Q: The target is a BON domain-containing protein from Bacteroidota: MGNLKEFVLLFRLPQEDNQLTNERAAKINQQWKKFIALIASQVKLVNVSRLSFEGTIIKSDLSVVHKTVLENGFFVSGNLTMKSETIENVILVAKKCPILLVGGTVEVRQTIPLN

The starting binder is a nanobody: AVQLQASGGGFVQPGGSLRLSCAASGFTVRYYDTGWFRQAPGKEREFVSAITGIFRVPYYADSVKGRFTISRDNSKNTVYLQMNSLRAEDTATYYCARAEEPSWFFLTPNWKYAVWGQGTQVTVSS

A: All structures and binding outcomes discussed here are computed predictions, not measurements.

Q: In the binder, CDR2's Val57 rests against target Leu20, Asn22 and Ala25, and CDR3's Phe106 against target Trp32. Is predicted binding stronger or weaker with Val57Thr+Phe106Tyr?

A: Much weaker, and no reliable pose emerges. Both mutations add a hydroxyl to largely nonpolar contacts, which may be costly, but their effects cannot be separated. The starting binder remains the parent sequence.

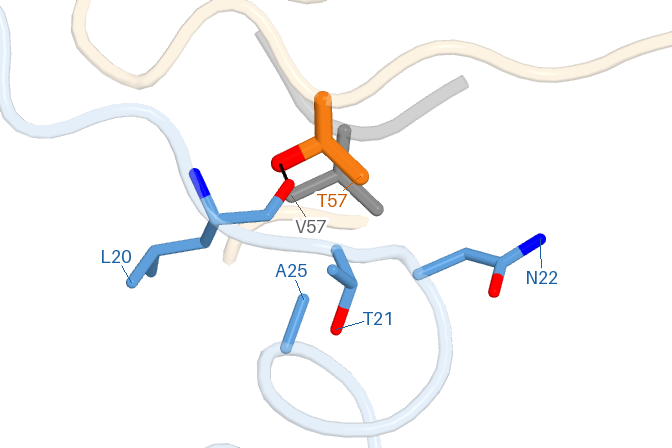
Val57Thr, with the old side chain gray, the new one orange, and target Leu20, Thr21, Asn22 and Ala25 blue. These views use one predicted model apiece and draw its polar contacts as dashes; the text counts only contacts that most of the models share.

Q: CDR2's Arg56 forms a salt bridge with target Asp17 and lies against Gln19, which its backbone also hydrogen-bonds. Is it true that Arg56Tyr would impair recognition?

A: True, predicted recognition suffers badly, leaving the binder's placement uncertain. Losing the charge pair is a plausible cause, at least in this version of the loop.

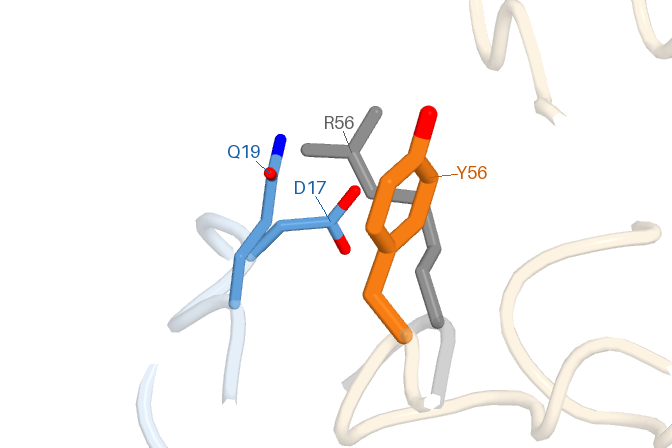
Arg56Tyr beside target Asp17 and Gln19.

Q: CDR1's Arg30 hydrogen-bonds to the target backbone at Pro14 and Gln15, while binder Val57 meets target Leu20, Asn22 and Ala25. Is Arg30Thr+Val57Thr positive, negative or null for affinity?

A: Strongly negative, the prediction says, with no dependable pose. Threonine may be too short to reach that backbone. Val57Thr also recurs in a second poor variant, though it is not isolated.

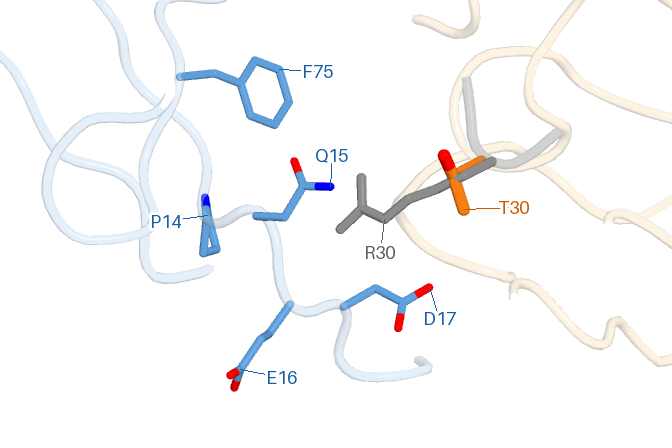
Arg30Thr, laid onto the parent's pose, near target Pro14, Gln15 and Asp17.

Q: In CDR3, Trp104 leans on target Arg50, and Pro109 has no consistent partner. Does Trp104Phe+Pro109Leu lose affinity?

A: Yes, predicted affinity is lost, and the pose is unresolved. A smaller ring may cover less surface, or removing proline may loosen the loop.

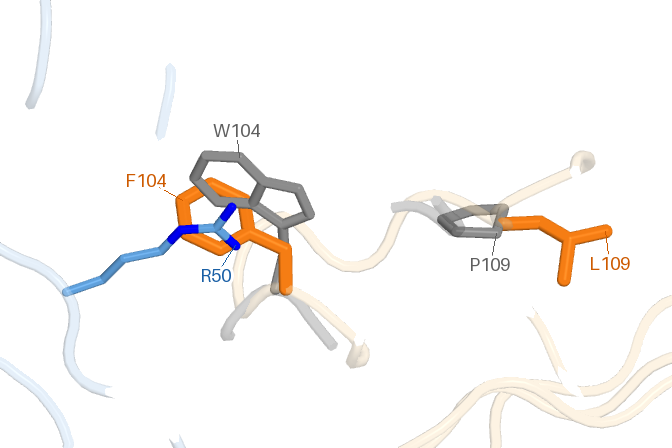
Trp104Phe+Pro109Leu with target Arg50.

Q: CDR2's Tyr59 sits against target Asn22. Which direction does affinity move with Tyr59Lys?

A: Sharply downward in the prediction. There is no trustworthy pose to inspect, but a flexible, charged chain may be a poor substitute for the ring. The parent sequence is still unchanged.

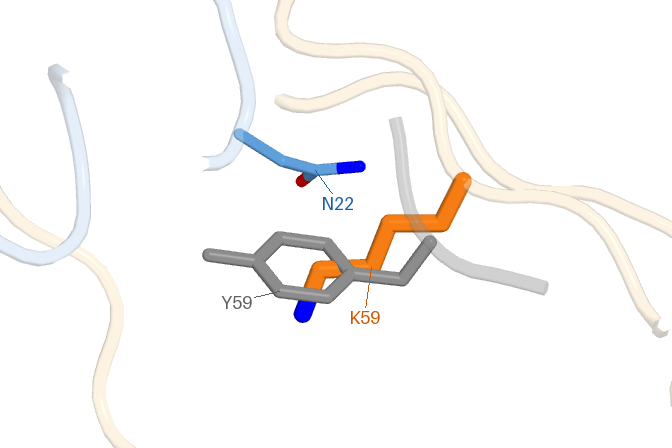
Tyr59Lys beside target Asn22.

Q: CDR2's Ile54 contacts target Phe53. Is binding stronger or weaker with Ile54Thr?

A: Stronger, as modelled, and this variant becomes the parent sequence. Thr54 only grazes target Leu13, Asp17 and Phe53. CDR1 gains contacts, with Thr28, Arg30 and Tyr31 reaching target Glu54, Phe75 and Gln15 respectively, while binder Arg56 and Thr108 lose hydrogen bonds. A smaller, polar residue may suit the acidic neighbor and let CDR1 settle closer.

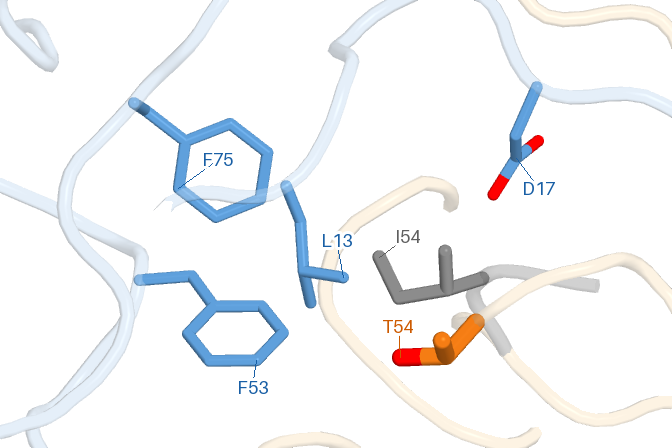
Ile54Thr among target Leu13, Asp17, Phe53 and Phe75.

Q: In CDR2, Gly53 brushes target Asp17, and Pro58's backbone hydrogen-bonds to target Asn22. Binder Phe106 now lies on target Asn29, Trp32 and Ile36. Would Gly53Ala+Pro58Leu+Phe106Thr impair recognition?

A: No, predicted recognition improves, and all three mutations carry forward. Ala53 skims target Phe53, Leu58 keeps the backbone bond, and Thr106 just reaches target Asn29. Binder Thr28 and Tyr32 gain hydrogen bonds to target Glu54, although framework Arg72 loses its salt bridge to target Asp17. Better seating of CDR1 may explain the gain, but no single mutation can be credited.

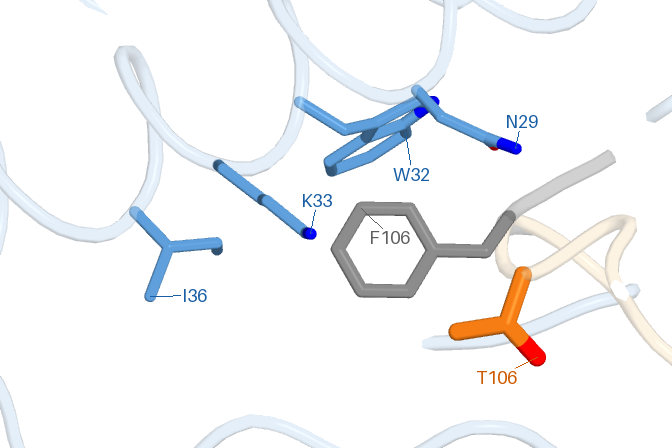
Phe106Thr facing target Asn29, Trp32, Lys33 and Ile36.

Q: CDR2's Phe55 touches target Leu13, Asp17, Leu20 and Val102, and binder Arg56 engages target Asp17 and Gln19. How does Phe55Pro+Arg56Tyr rate for affinity?

A: Positive, by prediction, so both join the parent sequence. Pro55 retains contact with target Leu13 and Leu20. Tyr56 lies along target Asp17, Asn18 and Gln19, pairing backbone to backbone with Asn18 and Leu20. Binder Thr54 gains hydrogen bonds to target Asp17 and the Glu16 backbone. Since Arg56Tyr alone harms the starting binder, its value appears to depend on context, perhaps a loop shaped by proline or the intervening mutations.

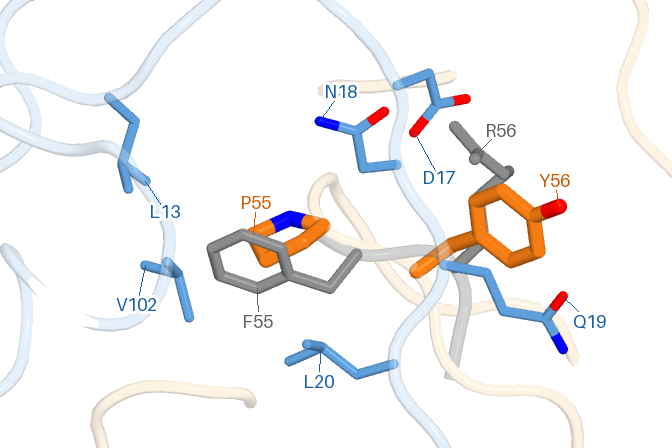
Phe55Pro+Arg56Tyr with target Leu13, Asp17 through Leu20, and Val102.

Q: CDR1's Tyr31 nestles among target Phe53, Glu54, Thr68 and Phe75, and binder Pro55 against target Leu13 and Leu20. Does Tyr31Arg+Pro55Leu lose affinity?

A: Yes, a large loss is predicted, with no convincing pose. Placing a charge among aromatic rings and freeing the CDR2 backbone could each contribute.

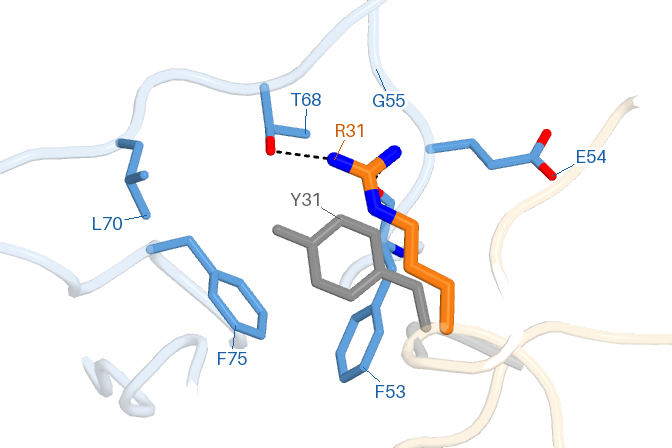
Tyr31Arg near target Phe53, Glu54, Thr68 and Phe75.

Q: Where does affinity move with Tyr31Gln alone, replacing the ring on that same patch?

A: Downward, as computed. The pose shifts, and Gln31 hydrogen-bonds to the target backbone at Leu51 and Phe53 but no longer reaches Glu54, Thr68 or Phe75. The new bonds apparently cannot repay the loss of broad aromatic packing.

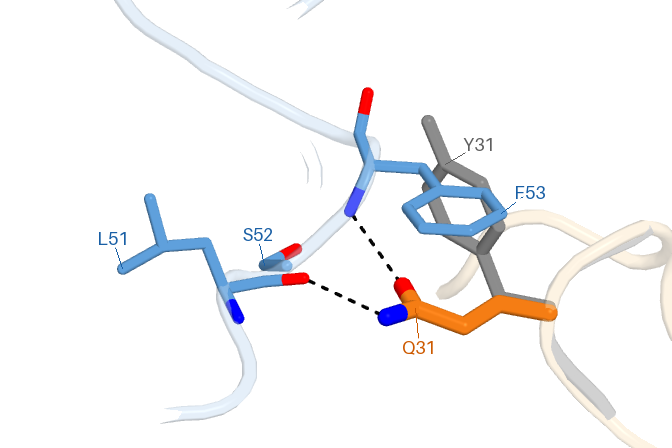
Tyr31Gln, with the old binder laid onto the new pose, beside target Leu51, Ser52 and Phe53.

Q: Binder Tyr56 runs along target Asp17 through Leu20, while binder Tyr59 now hardly meets target Asn22. Stronger or weaker with Tyr56Leu+Tyr59Leu?

A: Predicted binding is far weaker. Leu56 keeps similar packing but loses the backbone bond to target Asn18, and binder Thr54 loses its bonds to target Glu16 and Asp17. The ring at 56 may help align the loop, though Tyr59 could matter more than its light contact suggests.

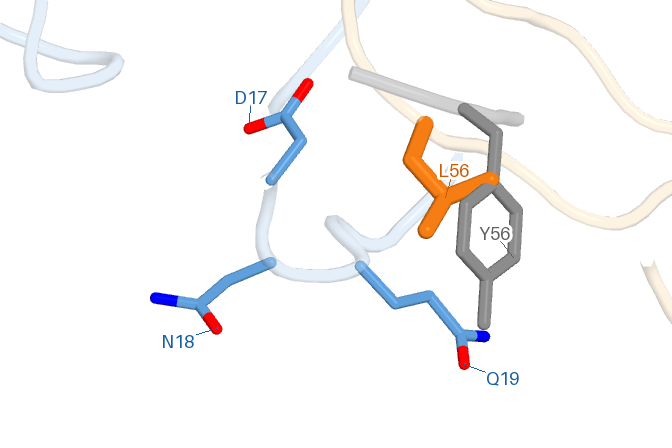
Tyr56Leu alongside target Asp17, Asn18 and Gln19.

Q: CDR3's Phe105 presses on target Trp32 and Arg50. Phe105Trp would impair recognition: true?

A: Not true; predicted recognition stays about level. Trp105 keeps both partners and adds target Ile36 and Val48, while binder Leu107 loses target Lys33. The site seems to accept a larger ring without rewarding it, and the parent sequence keeps Phe105.

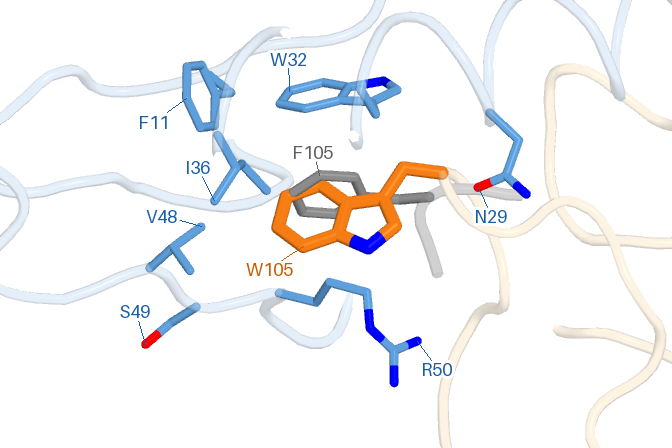
Phe105Trp among target Trp32, Ile36, Val48 and Arg50.

Q: Binder Leu58 bonds through its backbone to target Asn22, which binder Tyr59 grazes, and CDR3's Thr106 rests on target Arg50. Is Leu58Tyr+Tyr59Gln+Thr106Trp positive, negative or null?

A: Heavily negative for expected affinity, and the binder cannot be placed reliably. The bulky new rings may crowd the interface, or losing Tyr59 may hurt; there are no contacts to settle it.

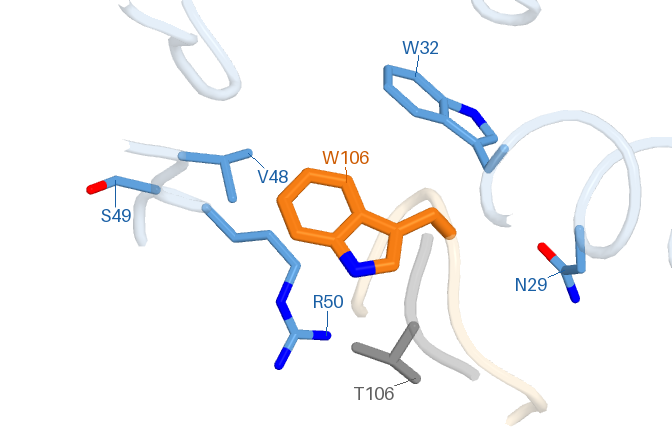
Thr106Trp near target Asn29, Trp32, Val48 and Arg50.

Q: Binder Tyr31 spans target Phe53, Glu54, Thr68 and Phe75, and binder Thr54 hydrogen-bonds to target Glu16 and Asp17. Does Tyr31Phe+Thr54Ile cost affinity?

A: Yes, modelled affinity falls. Phe31 retains only target Phe53 and Glu54, and Ile54 sits on target Phe53 and Phe75 without threonine's hydrogen bonds. Each mutation removes a hydroxyl, and the result agrees with the earlier preference for threonine at 54.

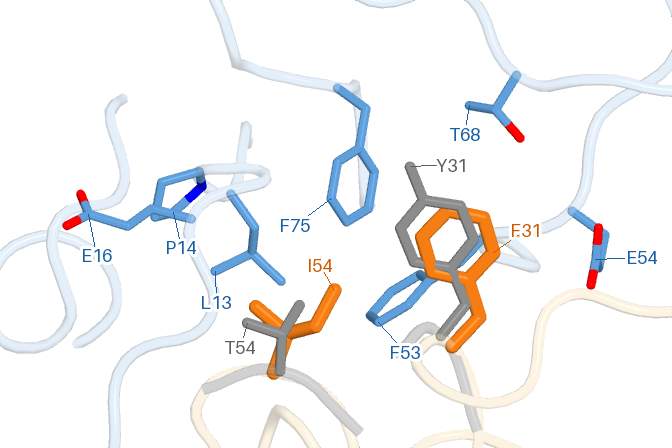
Tyr31Phe+Thr54Ile with target Glu16, Phe53, Glu54, Thr68 and Phe75.

Q: Binder Arg30 now hydrogen-bonds to target Gln15 and touches Asp17, while binder Phe105 meets target Trp32 and Arg50. Which way does Arg30Tyr+Phe105Glu take affinity?

A: Downward, according to the prediction. Tyr30 still bonds to target Gln15, but Glu105 merely brushes target Asn29 and forms no salt bridge with Arg50. Lost aromatic packing is a likely factor, though the mutation at 30 may share the blame.

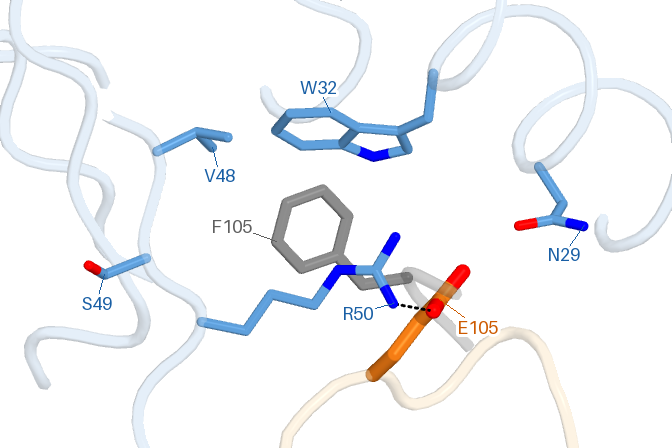
Phe105Glu near target Asn29, Trp32 and Arg50.

Q: Binder Thr54 and Tyr56 together hold the target stretch from Glu16 to Leu20. Is binding stronger or weaker with Thr54Ile+Tyr56Arg, which restores their starting residues?

A: Weaker, as computed. Arg56 recovers its salt bridge with target Asp17 and keeps the backbone pairing, while Ile54 trades hydrogen bonds for packing against target Leu13, Phe53 and Phe75. The charge pair seemingly does not make up for what is removed.

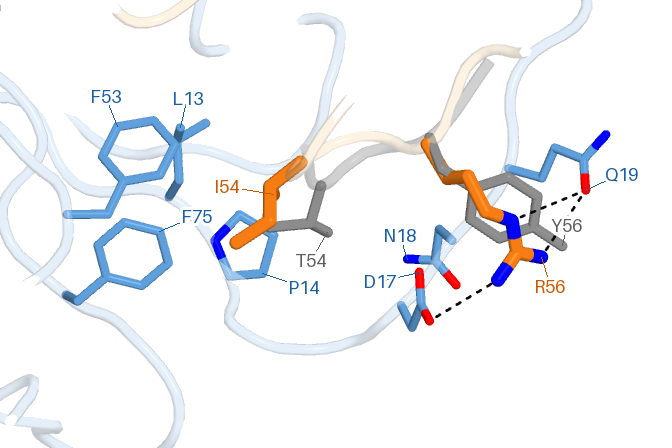
Thr54Ile+Tyr56Arg with target Leu13, Asp17, Gln19, Phe53 and Phe75.

Q: In CDR1, Gly26 has no regular target contact and Tyr32 leans on target Glu54. Binder Tyr56 covers target Asp17 through Gln19. Would Gly26Phe+Tyr32Lys+Tyr56His impair recognition?

A: It would, in the prediction. Neither Phe26 nor Lys32 engages the target steadily. His56 keeps the backbone pairing and adds hydrogen bonds, including to target Asp17 and Gln19, but binder Thr54 loses its own. That exchange or the missing Tyr32 contact may be responsible.

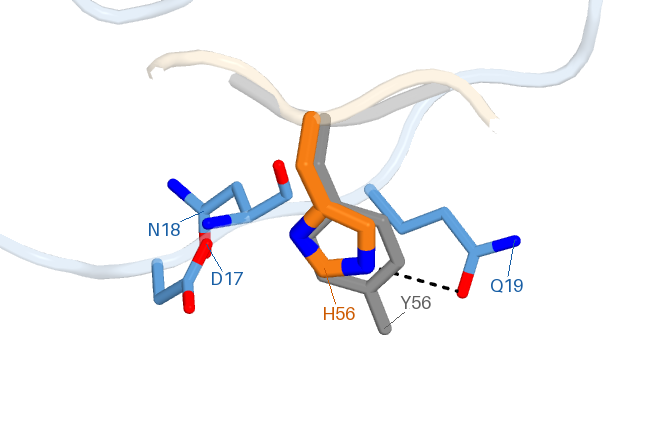
Tyr56His beside target Asp17, Asn18 and Gln19.

Q: Which design comes out best overall?

A: The parent sequence carrying Gly53Ala+Ile54Thr+Phe55Pro+Arg56Tyr+Pro58Leu+Phe106Thr. Its predicted binding is far better than the starting binder's, and its interface is modelled with confidence: AVQLQASGGGFVQPGGSLRLSCAASGFTVRYYDTGWFRQAPGKEREFVSAITATPYVLYYADSVKGRFTISRDNSKNTVYLQMNSLRAEDTATYYCARAEEPSWFTLTPNWKYAVWGQGTQVTVSS

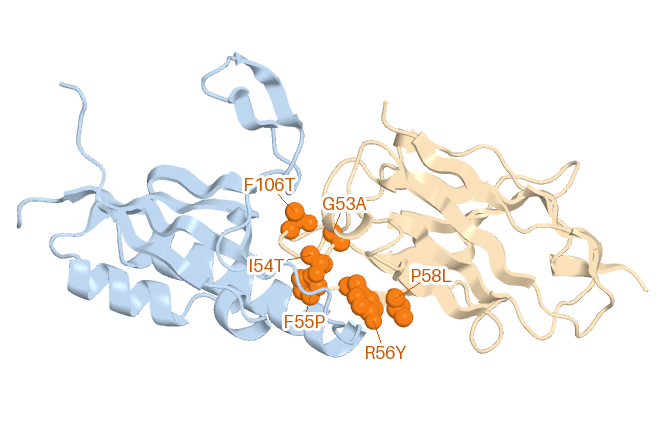
The final complex, with the target pale blue, the binder pale orange, and side chains that differ from the start as orange spheres.

Q: What does this target want from a binder?

A: The predictions favor a CDR2 that follows the target loop from Glu16 to Leu20. That means small, hydrogen-bonding Thr54, then Pro55 and Tyr56 as a pair, supplying nonpolar contact and backbone pairing. Binder Val57 adds packing on target Leu20, and framework Arg72 and Asn74 bond to target Asp17.

In CDR1, they favor aromatic Tyr31 on the patch around target Phe53 and Phe75, with binder Thr28 and Tyr32 engaging target Glu54 and binder Arg30 bonding to target Gln15. In CDR3, they favor Trp104 and either phenylalanine or tryptophan at 105 against target Trp32, with binder Glu101 pairing with target Arg50.

They disfavor isoleucine at binder position 54, glutamine at 31 and lysine at 59. Variants that swap rings for charges at 31, 32 or 105, or that carry Val57Thr, also fare poorly, although those mutations always come with others. A nearby opposite charge or an extra hydrogen bond appears to be too little reason to give up aromatic packing here.